The site on this target, a DUF1491 domain-containing protein from Rhodobacterales, poses a problem of mixed chemistry. Aromatic and aliphatic side chains on its strands lie among acidic and basic ones, so a binder has to cover greasy surface while leaving the nearby charges with water or a suitable partner. All structures and binding effects described here are computed, and none comes from experiment.

Target sequence: MSEIGMTLSRLSSDSWISSYRQHLQLEGIPFYILKKGNSVAGSILIKVSMSGDLAKVYHNVLDAKGDSNWDVLIEGNHEEIDKSLERQISFDSDLWLLEVEEKEGKCLLDKPFLKRG

Starting design, a 94-residue helical minibinder: SELARRLDETLEENRRVFNENFSDPGIKARLEEYIAVVRSGRPGAEAEGRAIFQRVAQGLIDLADEQGDTEAAELARMQMVALHRRALRLLRAL

Computed backbone of the complex, before any changes:
Amino acid sequence: MSEIGMTLSRLSSDSWISSYRQHLQLEGIPFYILKKGNSVAGSILIKVSMSGDLAKVYHNVLDAKGDSNWDVLIEGNHEEIDKSLERQISFDSDLWLLEVEEKEGKCLLDKPFLKRG
Amino acid sequence: SELARRLDETLEENRRVFNENFSDPGIKARLEEYIAVVRSGRPGAEAEGRAIFQRVAQGLIDLADEQGDTEAAELARMQMVALHRRALRLLRAL
Repeated sequence: MSEIGMTLSRLSSDSWISSYRQHLQLEGIPFYILKKGNSVAGSILIKVSMSGDLAKVYHNVLDAKGDSNWDVLIEGNHEEIDKSLERQISFDSDLWLLEVEEKEGKCLLDKPFLKRG
Repeated sequence: SELARRLDETLEENRRVFNENFSDPGIKARLEEYIAVVRSGRPGAEAEGRAIFQRVAQGLIDLADEQGDTEAAELARMQMVALHRRALRLLRAL
């Protein structure tokens, strides 16, 4: 039997978020936690706020090999996205909601060391 | 000017959202520092204000860890970040 009672293979949600925050700090990219979720297994949504009233929300998905990837769930203006996010956090108390501010959308999620799986 | 007045209103709204939803003197002091910096419009105010607001936002999460979190607090944090975003856009336009 696995010594880990969760299905996560690498980092807990809170540890991953702590690591992500540290990497953003090194690049000078502002980071906010808007809603805390379950520390071990909470799903993570990342809103990236760009210039021109534009934002993207990333979520984690598994590919056919079982590897995790960060994909765009929603993109649009802040008003549209924030209303969607308010609904999602009301339905999922375990959800983490993070926000990153970067004019061109640089959010480091393409880096191999930030994969969850 | 109209932009300056809108900036001031946005900063005041951020203060009001904080005051209505949170009670922490240290975080309040950081928010007041943020407001003063952004209102001043001095060179570097945008970067300095952004850095201070990151500390405010982190403080609000630390507060939730200490006291427990509520949906009202979650929504207030979202609103404060949105008001902060608006304030810096207005500052840049001045």

The binder's third helix initially lies across the target's Pro30, Tyr32, Ile33 and Lys36. Its fourth helix runs past the target's Leu34 and Leu97 and reaches the acidic Asp82, Glu86 and Glu99.

## Leu31 in the second helix

With the binder's leucine 31 changed to phenylalanine, the mutant is predicted to bind better and becomes the best design so far. Neither side chain makes a lasting contact with the target, so the interface contacts do not explain the gain. The larger ring may improve the binder's own packing.

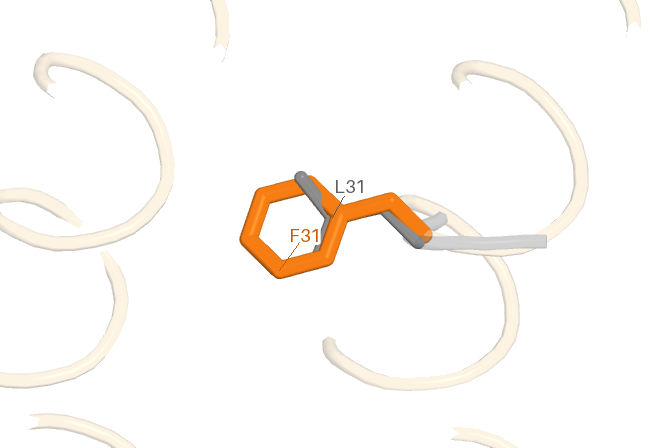
Leucine 31 to phenylalanine, with the old side chain gray and the new one orange; target residues, blue in these close-ups, are too distant to appear here. Here and below, any dashes link polar atoms that lie close in one sampled model; the text counts only contacts that most of the models share.

## An indole at position 78

Changing methionine 78 to tryptophan weakens the modelled interaction. The binder's Met78 rests against the target's Leu34, Leu97 and Glu86, whereas the mutant cannot be placed reliably on the target. A broad, rigid indole probably fits this space less well than a slender chain that can bend.

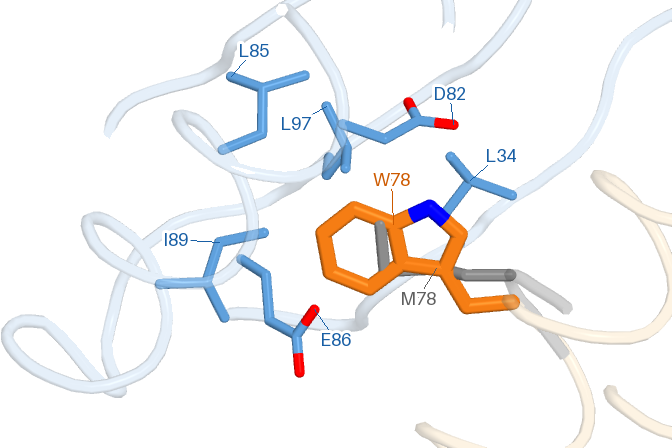
Methionine 78 to tryptophan, near the target's Leu34, Glu86 and Leu97.

## An amine at position 78

The mutant with methionine 78 changed to lysine is predicted to bind far worse, and its position on the target is uncertain. Lysine is also slender and flexible, and the target's Glu86 is nearby. The likely difficulty is that a charged amine must give up water to sit against the target's leucines.

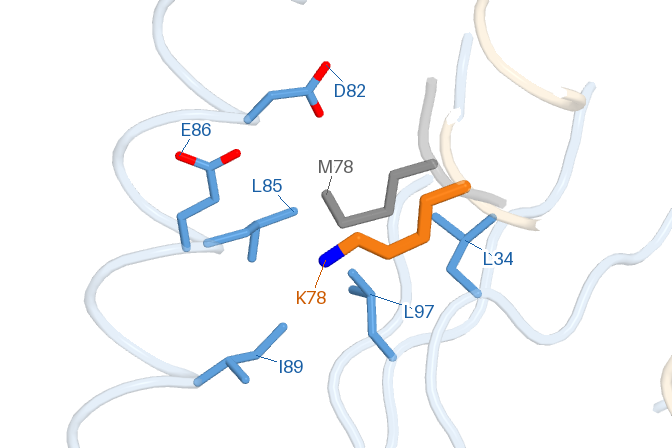
Methionine 78 to lysine, with the target's Leu34, Asp82, Glu86 and Leu97.

## Val81 in the fourth helix

When valine 81 goes to aspartate, the modelled interaction gets much weaker. In the best design so far, the binder's Val81 leans on the target's Tyr32; the mutant has no dependable bound arrangement. Aspartate plausibly both spoils a nonpolar contact and brings negative charge toward the target's Glu99 and Glu101.

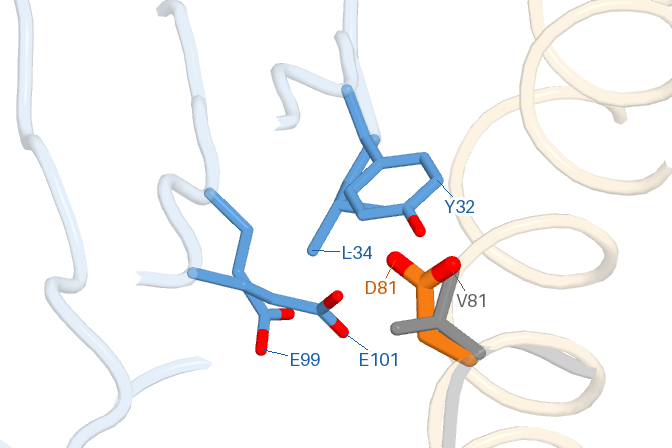
Valine 81 to aspartate, overlaid on the earlier pose beside the target's Tyr32, Leu34, Glu99 and Glu101.

## Charge reversal at position 77

Mutating arginine 77 to glutamate gives far worse predicted binding, with no clear docking position. The binder's Arg77 hydrogen-bonds to the backbone of the target's Leu34. Arginine can donate to a backbone carbonyl and a carboxylate cannot, so losing that bond is a reasonable explanation.

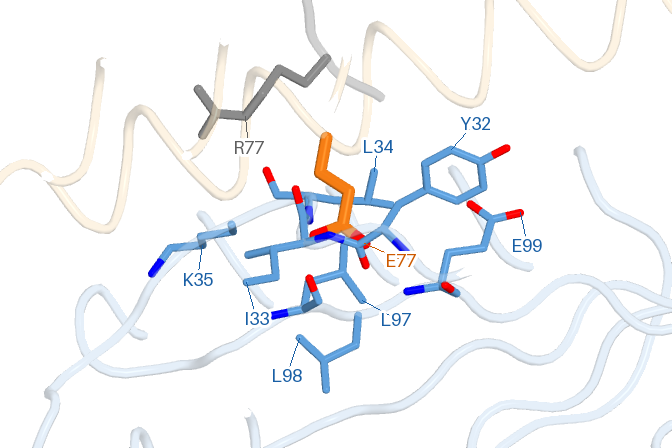
Arginine 77 to glutamate, superimposed on the earlier pose with the target's Ile33, Leu34 and Lys35.

## Phe53 in the third helix

The modelled interaction is much weaker after the mutation of phenylalanine 53 to isoleucine. The binder's Phe53 lies against the target's Tyr32, and without it the complex is poorly defined. Isoleucine is hydrophobic too, which suggests that the ring's reach or flat face matters here.

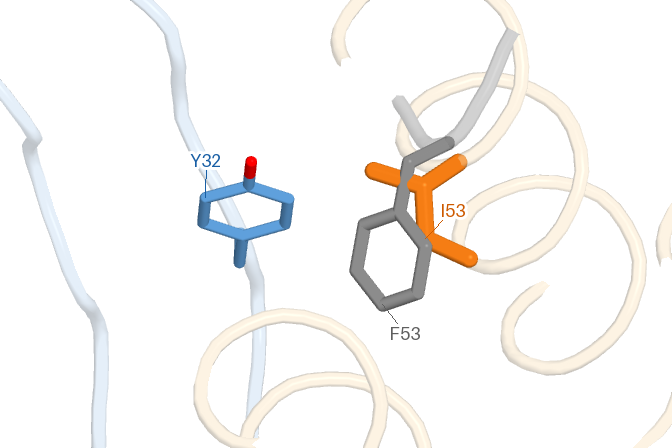
Phenylalanine 53 to isoleucine, laid onto the earlier pose next to the target's Tyr32.

## Another base at position 77

With arginine 77 changed to lysine, the design is predicted to bind worse, though the drop is smaller than with glutamate. The placement is again uncertain, so positive charge alone seems insufficient. Arginine's longer reach and flat group of hydrogen-bond donors probably suit the target's Leu34 backbone better than a single amine does.

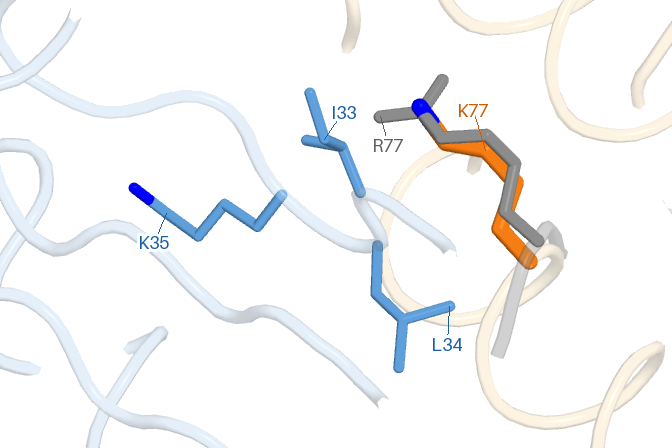
Arginine 77 to lysine, alongside the target's Ile33, Leu34 and Lys35.

## Ala57 in the third helix

Changing alanine 57 to methionine makes the modelled interaction much stronger, and this mutant, which retains Phe31, is now the best design so far. Both side chains touch the target's Tyr32, but methionine offers much more surface and likely fills space that a methyl group leaves empty. The binder's Arg77 also now lies against the target's Leu34 in addition to bonding with its backbone, consistent with a snugger fit.

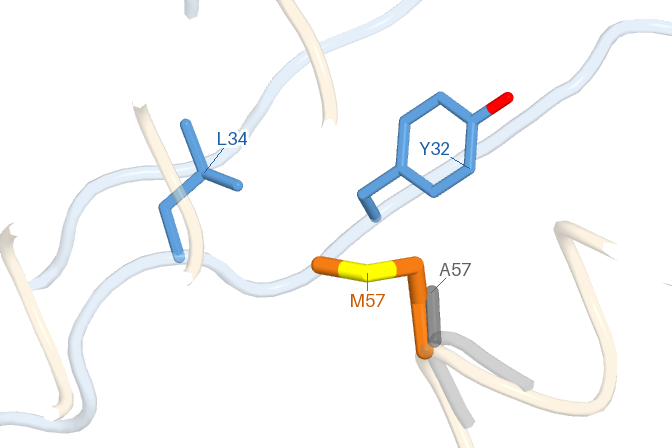
Alanine 57 to methionine, with the target's Tyr32 and Leu34.

## Positions 54, 58, 61 and 81

This mutant combines glutamine 54 to tyrosine, glutamine 58 to aspartate, isoleucine 61 to glycine and valine 81 to leucine. It is predicted to bind far worse and yields no trustworthy complex. Before the mutations, the binder's Gln54 touches the target's Pro30 and Tyr32, Gln58 hydrogen-bonds to Arg21, Ile61 covers Ile33 and Lys36, and Val81 meets Tyr32. Glycine removes packing and tends to destabilize helices, while the larger residues may crowd Tyr32, but the effects cannot be separated.

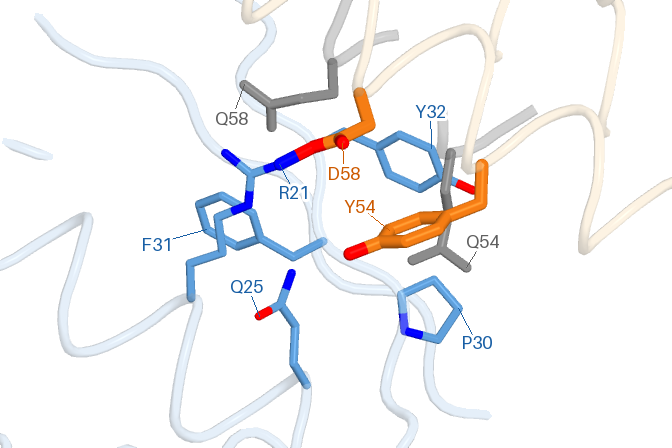
Glutamine 54 to tyrosine and glutamine 58 to aspartate, near the target's Arg21, Pro30 and Tyr32.

## An imidazole at position 78

The modelled interaction weakens sharply when methionine 78 becomes histidine, and the binder has no well-determined place on the target. Met78 by now contacts the target's Asp82 as well as Leu34, Glu86 and Leu97. Taken with tryptophan and lysine, this polar ring suggests that the spot needs a side chain that is both flexible and nonpolar.

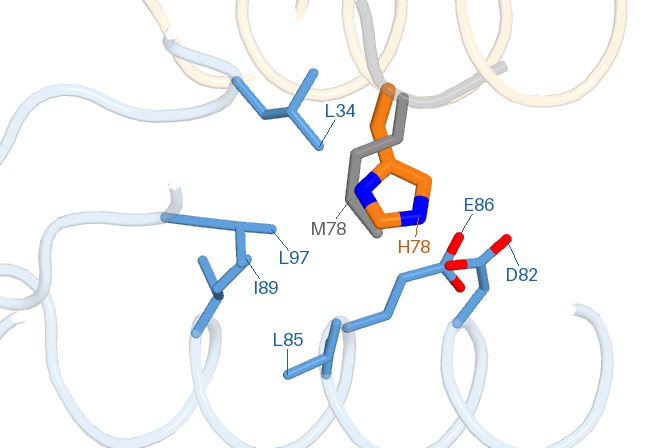
Methionine 78 to histidine, among the target's Leu34, Asp82, Glu86 and Leu97.

## A phenol at position 85

Mutating arginine 85 to tyrosine leads to far worse predicted binding and an unresolved docking position. The binder's Arg85 forms a salt bridge with the target's Glu99 and both touches and hydrogen-bonds to His78, although it sits close to the like-charged Lys47. Tyrosine can hydrogen-bond, but presumably cannot make up for the lost charge pairing.

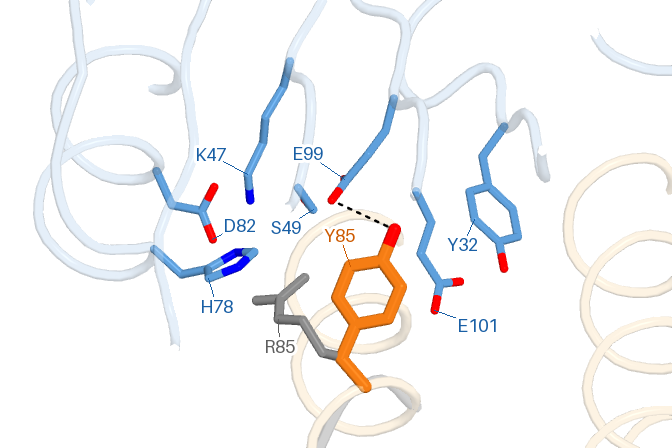
Arginine 85 to tyrosine, with the target's Lys47, His78, Asp82 and Glu99.

## Positions 50, 61, 77 and 84

Together, arginine 50 to asparagine, isoleucine 61 to glutamate, arginine 77 to methionine and histidine 84 to phenylalanine make the modelled interaction much weaker. No reliable bound structure emerges. The binder's Arg50 had touched the target's Pro30, and His84 only grazed Tyr32 and Glu101. Ile61's packing on the target's Ile33 and Lys36 and Arg77's bond to Leu34 look more substantial, and the earlier single mutants make position 77 a suspect, without establishing it as the cause.

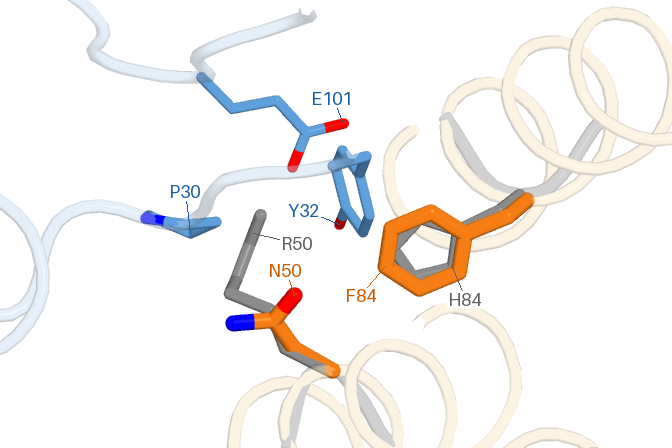
Arginine 50 to asparagine and histidine 84 to phenylalanine, overlaid on the earlier pose near the target's Pro30, Tyr32 and Glu101.

## Positions 58, 74, 75 and 85

A mutant carrying glutamine 58 to arginine, glutamate 74 to histidine, leucine 75 to aspartate and arginine 85 to glycine is predicted to bind far worse. Its placement is too doubtful to assign contacts. The binder's Glu74 had rested on the target's Lys35, Gln58 had bonded to Arg21, and Leu75 had touched Glu86. The new residues at 58 and 75 would face like charges, and glycine cannot pair with the target's Glu99; any of these could contribute.

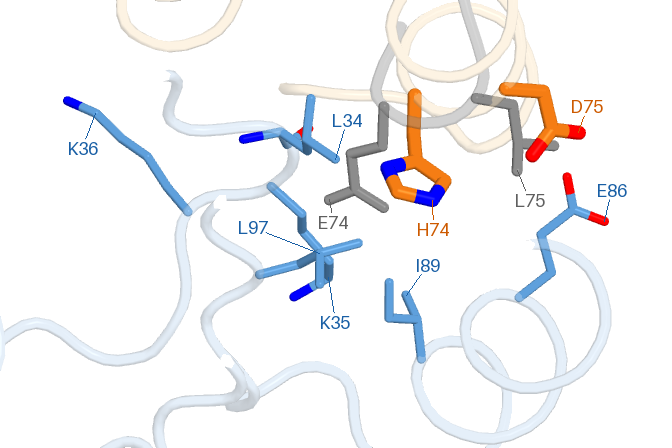
Glutamate 74 to histidine and leucine 75 to aspartate, beside the target's Lys35, Glu86 and Ile89.

## An imidazole at position 85

With arginine 85 changed to histidine, the modelled interaction gets much weaker. This mutant does have a defined pose, in which His85 hydrogen-bonds to the target's Ser49, Glu99 and Glu101 and touches His78 and Glu101. The binder's His84 also bonds to Glu101, and its Arg89 pairs with the target's Asp53.

However, the salt bridge to Glu99 is gone, as are the contacts of the binder's Glu71 with the target's Ser90 and of Val81 with Tyr32. The new polar bonds apparently do not repay these losses. As with tyrosine, a largely neutral ring seems a poor substitute for a long cation.

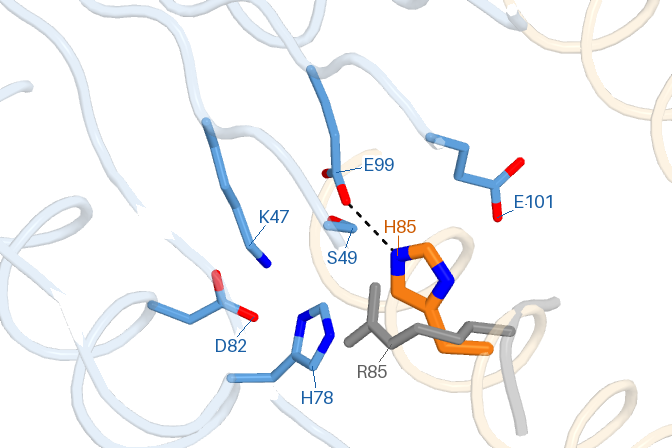
Arginine 85 to histidine, with the target's Ser49, His78, Glu99 and Glu101.

## Positions 54, 74, 75 and 79

Combining glutamine 54 to methionine, glutamate 74 to alanine, leucine 75 to arginine and glutamine 79 to arginine strengthens the modelled interaction, making this the best design so far. The binder's Met54 keeps the contacts with the target's Pro30 and Tyr32 using a less polar chain, and Ala74 still touches Lys35. Arg75 preserves leucine's packing on the target's Glu86 and adds a salt bridge and a hydrogen bond to its backbone. Position 79 has no persistent target contact before or after.

Elsewhere, the binder's Asp69 gains a hydrogen bond to the target's Lys36 backbone and Glu71 meets Ile89, while Arg50 largely leaves Pro30. The new pairing with Glu86 is an appealing explanation, but none of these mutations is tested alone.

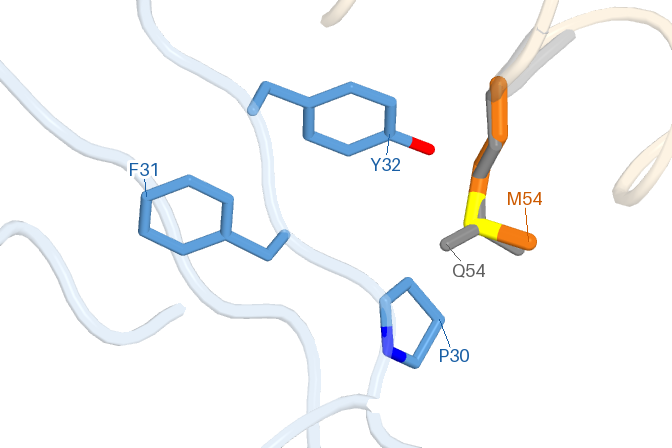
Glutamine 54 to methionine, against the target's Pro30, Phe31 and Tyr32.

## Positions 50, 69, 75 and 77

Predicted binding is far worse for the combination of arginine 50 to tyrosine, aspartate 69 to glutamine, arginine 75 to lysine and arginine 77 to leucine, which has no convincing bound position. The binder's Arg50 only brushes the target's Pro30, but Asp69, Arg75 and Arg77 bond to the target's backbone at Lys36, Glu86 and Leu34, respectively. Leucine cannot make such a side-chain bond, and the other replacements alter the geometry, so several anchors may be disturbed at once.

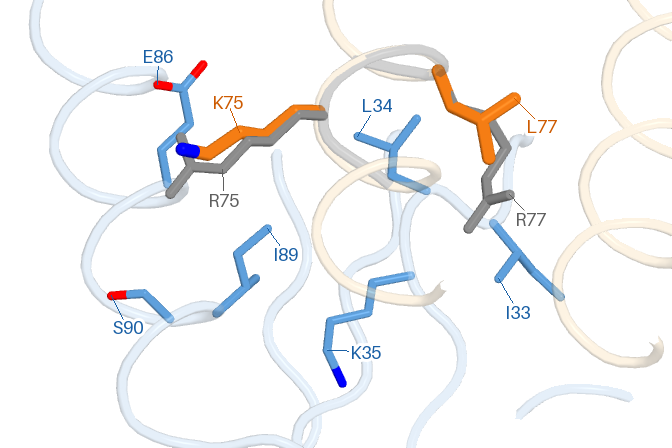
Arginine 77 to leucine and arginine 75 to lysine, placed on the earlier pose with the target's Leu34, Lys35 and Glu86.

## Glu71 in the fourth helix

Changing glutamate 71 to threonine leaves the modelled interaction about the same, and the mutation is not carried forward. Threonine touches the target's Ile89 and Ser90 just as glutamate does, suggesting that this contact does not need a charge. The binder's Arg75 loses its hydrogen bond to the target's Glu86 backbone with little apparent cost.

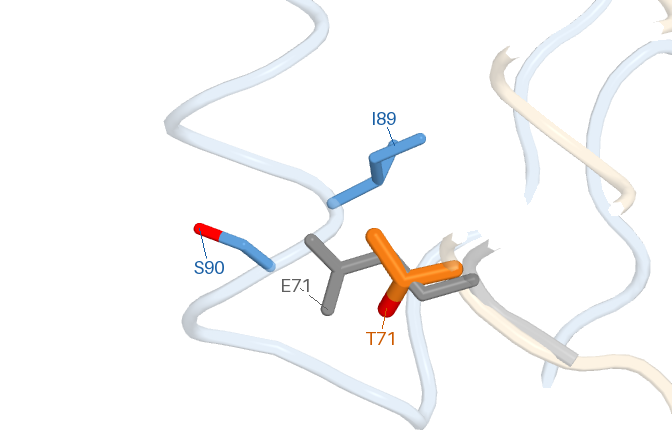
Glutamate 71 to threonine, next to the target's Ile89 and Ser90.

## What this target wants

The best design overall carries Phe31, Met54, Met57, Ala74, Arg75 and Arg79. It is predicted to bind far better than the starting design, and its interface is modelled with confidence.

Final sequence: SELARRLDETLEENRRVFNENFSDPGIKARFEEYIAVVRSGRPGAEAEGRAIFMRVMQGLIDLADEQGDTEAAARARMRMVALHRRALRLLRAL

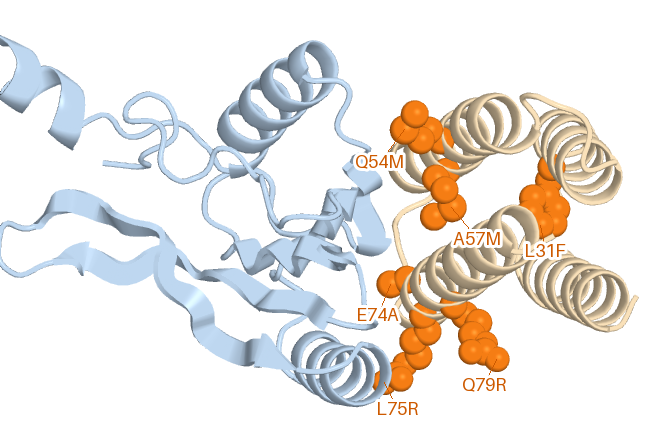
The whole final complex, with the target pale blue, the binder pale orange and side chains that differ from the start as orange spheres.

The predictions favor a close nonpolar cover for the target's Tyr32, supplied by the binder's Phe53, Met54, Met57 and Val81. Single mutants support the aromatic ring at 53, methionine over alanine at 57 and valine over aspartate at 81. Against the target's Leu34 and Leu97, they favor flexible, uncharged Met78. Phe31 is also favored, although it lies outside the interface.

Around this core, the predictions favor arginine at binder position 77 for the target's Leu34 backbone and at 85 for Glu99. Arg75 opposite the target's Glu86 and Ile61 over Ile33 and Lys36 make chemical sense, but their support comes only from combined mutations. The binder's Asp65 and Asp69 also engage Lys36, without having been varied alone, and position 71 tolerates threonine.

The predictions argue against placing charge on the nonpolar core, putting rigid rings at position 78, or replacing Arg77 or Arg85, even with lysine at 77 or a histidine at 85 that makes new hydrogen bonds.